Scientist: The target is a putative Golgi-associated plant pathogenesis-related protein 1 from Aspidochirotida, possibly just one domain of it: MKRPSITTEGHEFQDKCLEAHNKLRGEHHAKKLQWNTELAESAKDWAKRVADKGYIQHSDSTRFGENIMMTEEDEDFSGEEAVQKWAREEALYDYTNPKWQKGTSHFTQIIWQSTTEVGIAKVHLESSNKYVIVVHYKPSGNSNKPGDYGKNVHSSSEINGNDTGTGFSNLDG

The starting nanobody, numbered sequentially along its chain: DVQLQESGGGLVQAGGSLRLSCAASGSISSFEAVGWWRQAPGKEREFVARIYSDGSITLADSVKGRFTISIDSAENTLALQMNRLKPEDTAVYYCFALSDFAYWGQGTQVTVSS

The predicted pose of the binder on its target:
Amino acid sequence: MKRPSITTEGHEFQDKCLEAHNKLRGEHHAKKLQWNTELAESAKDWAKRVADKGYIQHSDSTRFGENIMMTEEDEDFSGEEAVQKWAREEALYDYTNPKWQKGTSHFTQIIWQSTTEVGIAKVHLESSNKYVIVVHYKPSGNSNKPGDYGKNVHSSSEINGNDTGTGFSNLDG
Amino acid sequence: DVQLQESGGGLVQAGGSLRLSCAASGSISSFEAVGWWRQAPGKEREFVARIYSDGSITLADSVKGRFTISIDSAENTLALQMNRLKPEDTAVYYCFALSDFAYWGQGTQVTVSS
Repeated sequence: MKRPSITTEGHEFQDKCLEAHNKLRGEHHAKKLQWNTELAESAKDWAKRVADKGYIQHSDSTRFGENIMMTEEDEDFSGEEAVQKWAREEALYDYTNPKWQKGTSHFTQIIWQSTTEVGIAKVHLESSNKYVIVVHYKPSGNSNKPGDYGKNVHSSSEINGNDTGTGFSNLDG
Repeated sequence: DVQLQESGGGLVQAGGSLRLSCAASGSISSFEAVGWWRQAPGKEREFVARIYSDGSITLADSVKGRFTISIDSAENTLALQMNRLKPEDTAVYYCFALSDFAYWGQGTQVTVSS
């Protein structure tokens, strides 16, 4: 009986994913996240657990925020693509009604203003050629206490004044 | 490579109705969510209505009871039925579709005169 092989992806993924986080955060008026090795190790440990389980499950920790992605068979994402996938959730977020909104939690965590640190991991489940990406954030975002979304989730560059009807920008363009 | 095209905008008296349509180049039922946003001059863009792939519908509080969102699978279109229109509904209305990317139409103007 052969054991499933789960391997950790290297620094290139982590570097690109961090850069993409910080690019998006800059566009949304949030300070850059700092790398935290402890968070990266916790993200790696959980990514291995999710890969072994074969389905997405959030960790039980209340100490940090968590974004998770599991790819389909034979599907892969770069660090930039993972962030872009999560960032598209902005299309579902109504800034005039700041609160938790269905299908937006990955996006709002990435740009959550009071979050300052991040750790990123990607693991490969070789038996099915799937990948699990886990990002841990500290302090955690997505607090639905009154006012917290309004303080922490800001729109990107606005279409004020000289709106030509060009519509909304997207991150992959 | 999805393209979206809105139609049905125009000028209408307060209390009147309009029906907007959005045609999509890809199968509209394949998106995670489809819906409508609007933007009035000098204001932030505002969510109006959306349908998720599981069939659930969300409407902005400002339009509940007046607007209805639907998909016509046979015509491959998204529709927004707008009833009891108010001057505050005056805006450019944009269709959106969410999949691997968020796709937006060019918008259609709705003007509600008092």

Colleague: Every structure here is computed rather than measured, and every statement about binding is a prediction from a modelled interface.

Scientist: The first candidate is Arg50Val, in the binder's CDR2. The arginine lies against target Leu92 and hydrogen-bonds to its backbone. What happens?

Colleague: The modelled interface improves greatly, and this becomes the reference. Valine only grazes Leu92, but the pose shifts. Binder Trp37 trades target Tyr93 for Tyr95, binder Arg45 hydrogen-bonds to Ser156, and binder Ala102 meets Arg88. Removing a long, charged side chain probably lets the surrounding surface settle better.

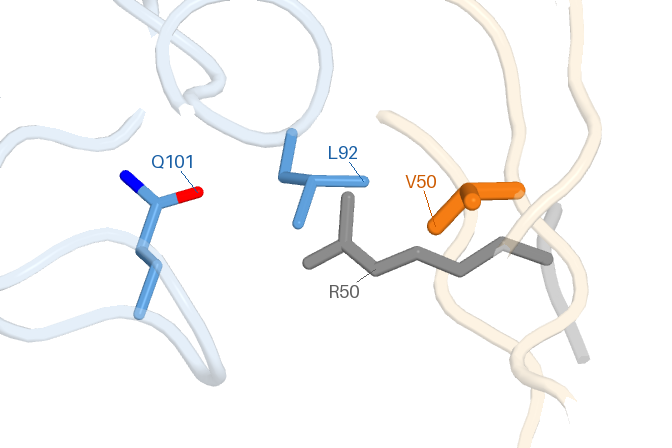
Arg50Val near target Leu92 and Gln101, with the old side chain gray, the new one orange and target residues blue. Each close-up shows one of several predicted models, with close polar atoms joined by dashes; only those that persist from model to model count as bonds in the text.

Scientist: Keeping Val50, what about Tyr52Leu? This CDR2 tyrosine rests on target Leu92 and Lys102 and hydrogen-bonds to the lysine's backbone.

Colleague: It is predicted to bind much worse. Leucine touches both residues but cannot make the hydrogen bond. Binder Ser56 also loses its bond to Lys102, and binder Ala102 leaves Arg88. Hydrophobic contact alone seems insufficient here.

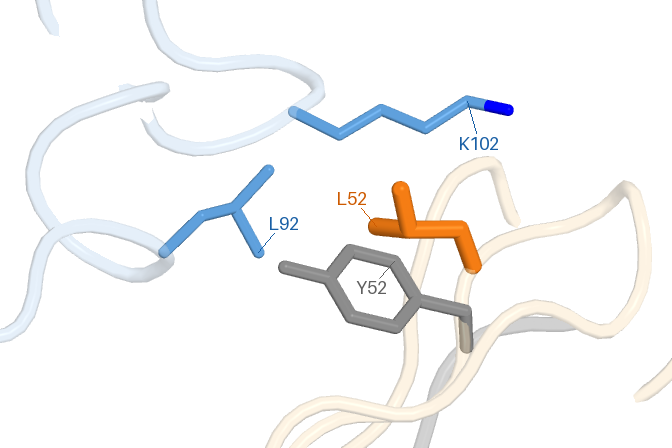
Tyr52Leu with target Leu92 and Lys102.

Scientist: And Val50Ile, where the valine only brushes target Leu92?

Colleague: The modelled interface deteriorates sharply. Isoleucine touches Leu92 just as lightly, but the pose moves. Binder Trp37 loses Tyr95, along with its packing and backbone hydrogen bond at Ala91, while it and binder Phe47 pick up Asp94. Given the arginine result, I infer that there is little room for anything larger than valine.

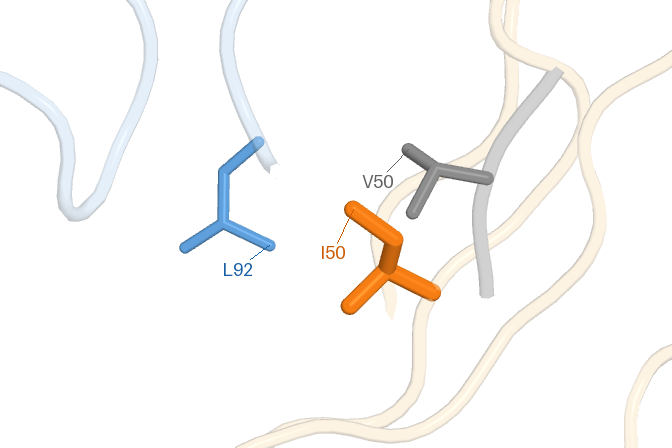
Val50Ile beside target Leu92.

Scientist: In CDR3, binder Ala102 sits against target Arg88. How does Ala102Leu fare?

Colleague: Predicted binding is worse. Leucine touches both Arg88 and Ala91, and the backbone of binder Asp100 gains a hydrogen bond to Arg88. However, Arg88 loses its salt bridge with binder Glu32 and its bond to the backbone of binder Ser99, and the Arg45 bond to target Ser156 goes too. The extra bulk probably disturbs the network around Arg88.

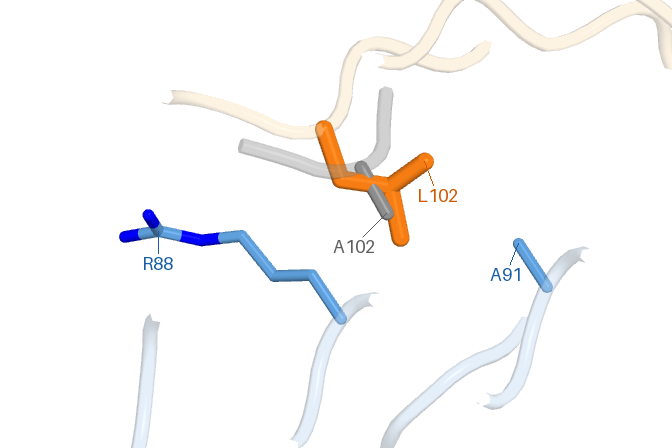
Ala102Leu with target Arg88 and Ala91.

Scientist: Next door in CDR3, Tyr103 makes only slight contact with target Asn170. What does Tyr103Lys do?

Colleague: The modelled interface deteriorates. Lysine finds no lasting partner, binder Ala102 comes off Arg88, and binder Arg45 loses Ser156. The tyrosine may matter more for supporting the loop than for touching the target.

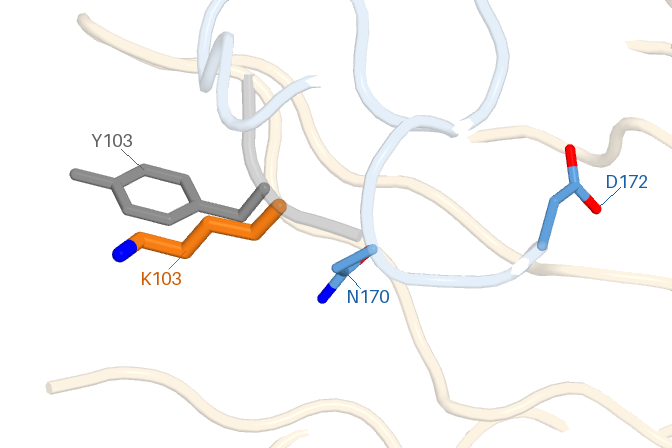
Tyr103Lys near target Asn170 and Asp172.

Scientist: What about Tyr103Phe, which removes only the hydroxyl from that residue beside Asn170?

Colleague: Predicted binding is essentially unchanged, so the reference keeps tyrosine. Phenylalanine has no steady target contact, and the bond between binder Arg45 and Ser156 disappears again. Apparently both that bond and the hydroxyl are dispensable.

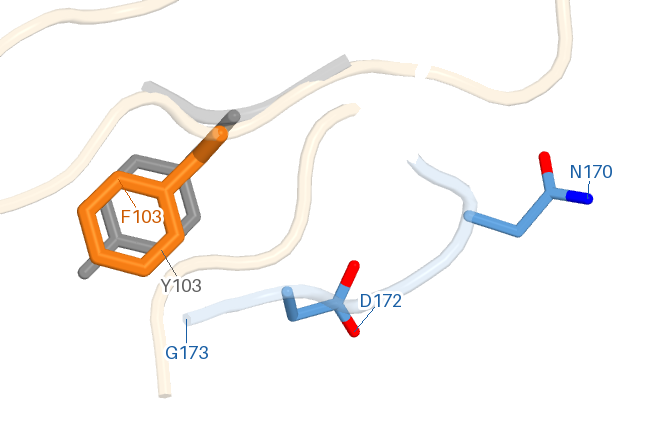
Tyr103Phe near target Asn170, Asp172 and Gly173.

Scientist: And Tyr103Arg, replacing the same light touch on Asn170?

Colleague: That candidate is predicted to bind worse. Arginine holds no target residue consistently, and the pose shifts. Binder Trp37 swaps packing on Ala91 and Tyr95 for Leu92, Tyr93 and Asp94, and binder Arg45 again loses Ser156. As with lysine, a flexible, charged chain seems a poor substitute for the ring.

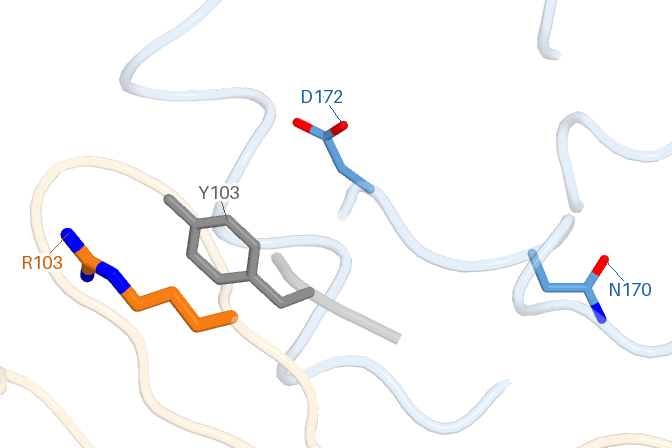
Tyr103Arg near target Asn170 and Asp172.

Scientist: Phe96, at the base of CDR3, nestles against target Ala91 and Leu92. What comes of Phe96Trp?

Colleague: It is predicted to bind far worse. No reliable pose emerges, so I can't describe new contacts. The larger double ring may simply not fit against that stretch of helix.

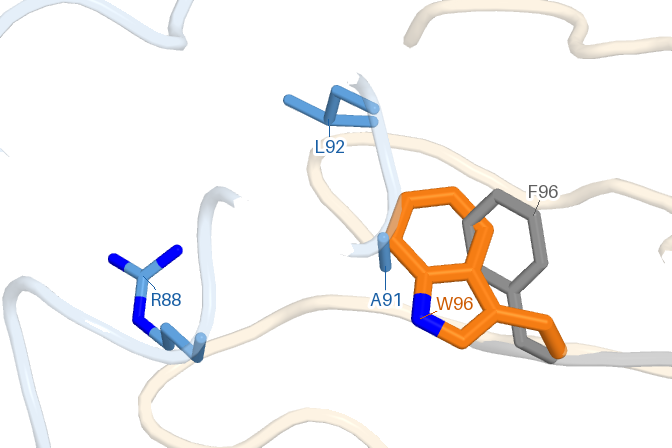
Phe96Trp laid onto the earlier design's pose, with target Arg88, Ala91 and Leu92.

Scientist: Also in CDR3, Asp100 just reaches target Lys85 and Arg88. How about Asp100Asn?

Colleague: The modelled interface improves, and Asn100 joins Val50 in the reference. Asparagine hydrogen-bonds to Lys85. Giving up a negative charge near two basic residues might look costly, but the aspartate forms no salt bridge with either. Target Glu75 is also nearby, so a neutral amide may suit this mix of charges better.

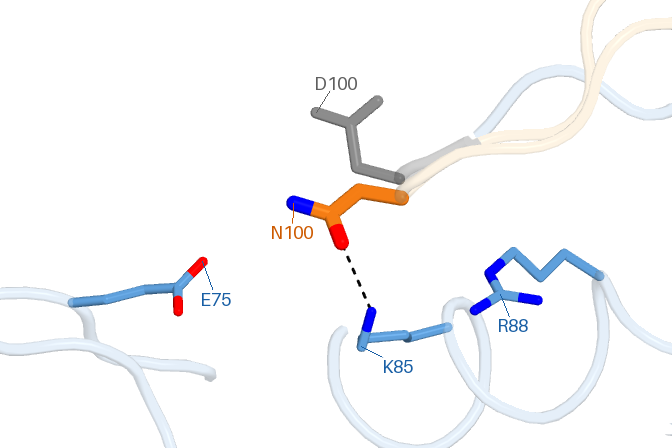
Asp100Asn with target Glu75, Lys85 and Arg88.

Scientist: In this reference, binder Tyr103 grazes target Asp172. What is the result of Tyr103Ser?

Colleague: Predicted binding worsens. Serine makes no stable target contact, and the contacts do little to explain the decline. Since only phenylalanine matches tyrosine, I suspect the aromatic ring helps hold CDR3 in shape.

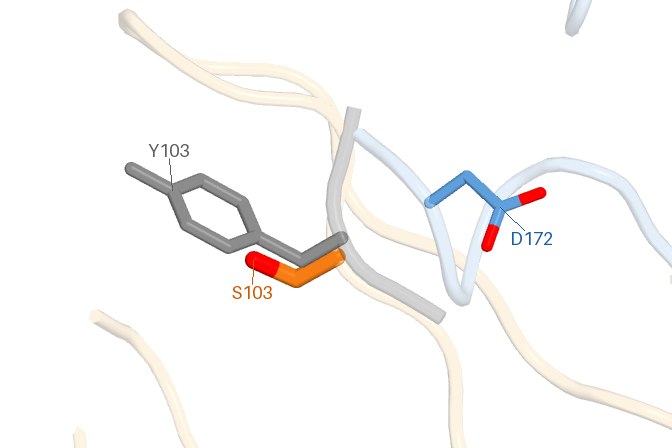
Tyr103Ser near target Asp172.

Scientist: Back in CDR2, Asp54 forms a salt bridge with target Lys102. What happens with Asp54His?

Colleague: The modelled interface deteriorates badly. Histidine has no steady partner, and binder Tyr52 and Ser56 both let go of Lys102. New contacts from binder Trp37 to Glu90, Asn100 to Phe77 and Phe101 to Gln84 don't compensate. The salt bridge appears to anchor this loop on the lysine.

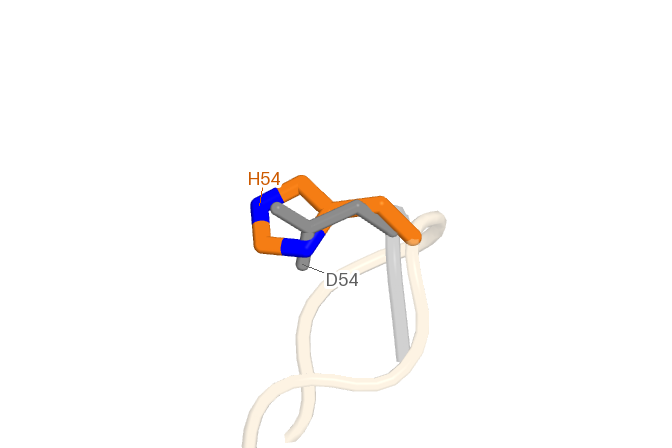
Asp54His, with the old binder laid onto the new pose and no target residue close enough to be drawn.

Scientist: Ser56, in the same loop, hydrogen-bonds to target Lys102. What about Ser56Asp?

Colleague: This candidate is predicted to bind better and becomes the reference. The hydrogen bond gives way to a salt bridge, and binder Arg45 gains contact with Ile159. With Asp54 already there, a second carboxylate probably holds the positively charged lysine more firmly.

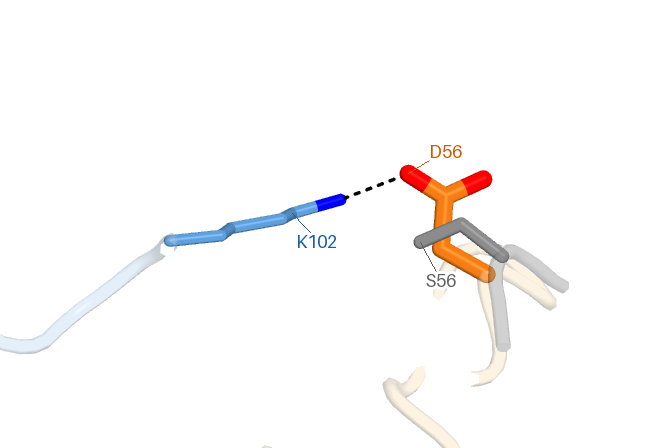
Ser56Asp with target Lys102.

Scientist: Then Tyr52Glu? The tyrosine still lies on target Leu92 and Lys102 and bonds to the lysine's backbone.

Colleague: Predicted binding is much worse. Glutamate touches Lys102 and forms a salt bridge with it, but gives up Leu92 and the backbone hydrogen bond. Binder Trp37 also loses Tyr95, and binder Arg45 loses Ile159. A third acid around one lysine probably adds too little to replace what the tyrosine provides.

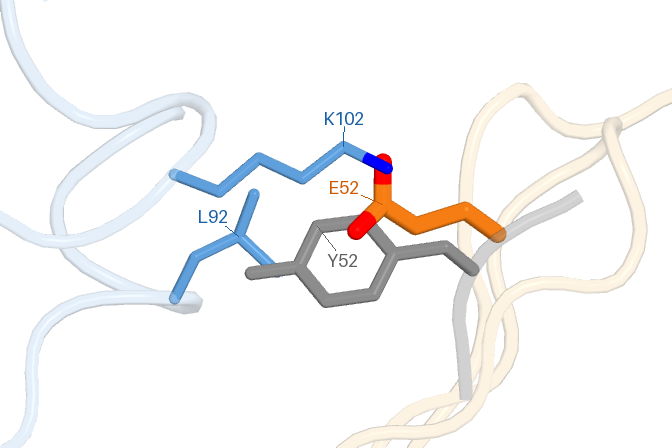
Tyr52Glu with target Leu92 and Lys102.

Scientist: How does Tyr52Leu fare with Asn100 and Asp56 in place, starting from those same tyrosine contacts?

Colleague: The modelled interface deteriorates again, though less severely. Leucine keeps contact with target Leu92 and Lys102, and only the backbone hydrogen bond disappears. Neither replacement at this position makes that bond, which suggests that tyrosine's value lies in combining it with packing.

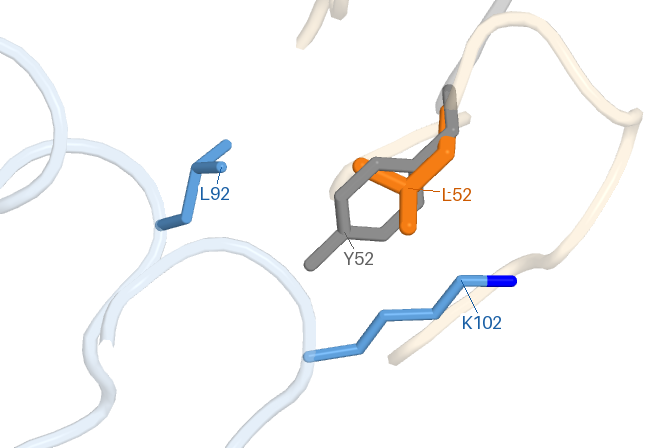
Tyr52Leu in the design carrying Asn100 and Asp56, with target Leu92 and Lys102.

Scientist: And Phe96Val, where the ring covers target Ala91 and Leu92?

Colleague: It is predicted to bind worse. Valine reaches Ala91 but not Leu92, and binder Arg45 loses Ile159. With tryptophan apparently too large and valine too short, phenylalanine looks well matched to the space.

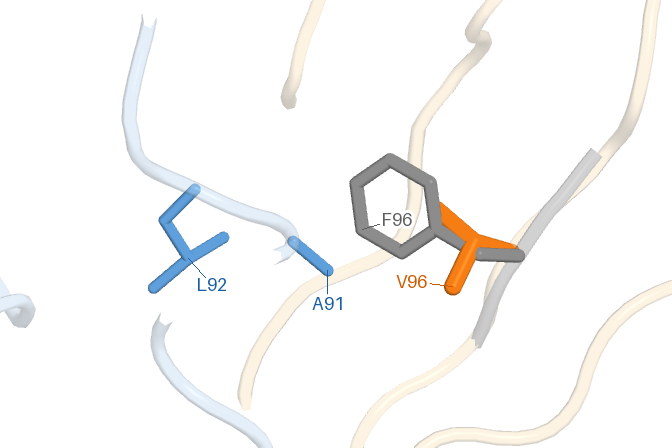
Phe96Val with target Ala91 and Leu92.

Scientist: Which design comes out best overall?

Colleague: The one carrying Arg50Val + Ser56Asp + Asp100Asn. It is predicted to bind far better than the starting nanobody, and its interface is modelled with confidence.

Its sequence is: DVQLQESGGGLVQAGGSLRLSCAASGSISSFEAVGWWRQAPGKEREFVAVIYSDGDITLADSVKGRFTISIDSAENTLALQMNRLKPEDTAVYYCFALSNFAYWGQGTQVTVSS

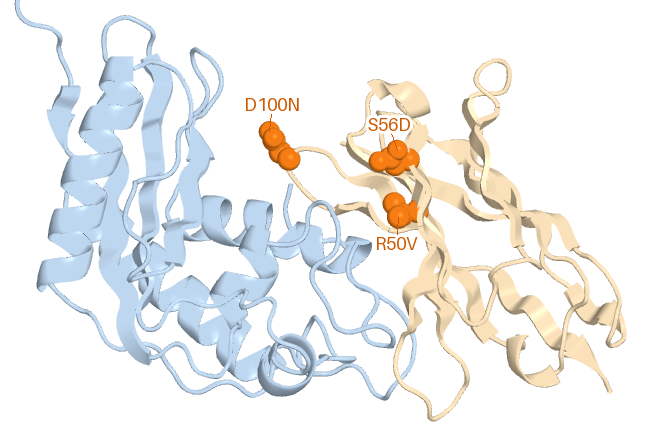
The whole final complex, with the target pale blue, the binder pale orange and the side chains that differ from the start as orange spheres.

Scientist: So what does this target want from a binder?

Colleague: The predictions favor a closely fitted hydrophobic surface over target Ala91 and Leu92. That means a small valine at binder position 50 and phenylalanine at 96, alongside Leu98 and the framework's Trp37, Phe47 and Trp104. Framework Arg45 adds a salt bridge to target Glu90, although these supporting residues go untested.

At target Lys102, they favor aspartates at binder positions 54 and 56, with Tyr52 supplying both packing and a backbone hydrogen bond. Around target Arg88, they favor a small Ala102 that leaves the links from binder Glu32 and Ser99 intact. Position 100 suits a neutral amide, which in the final model hydrogen-bonds to target Glu75 and Lys85. Position 103 prefers an aromatic ring despite hardly touching the target.

The changes to avoid are extra bulk at binder positions 50, 96 and 102, a shorter side chain at 96, and loss of the acid at 54 or the rings at 52 and 103. In these models, a new contact is no gain if it displaces the ones that hold the pose.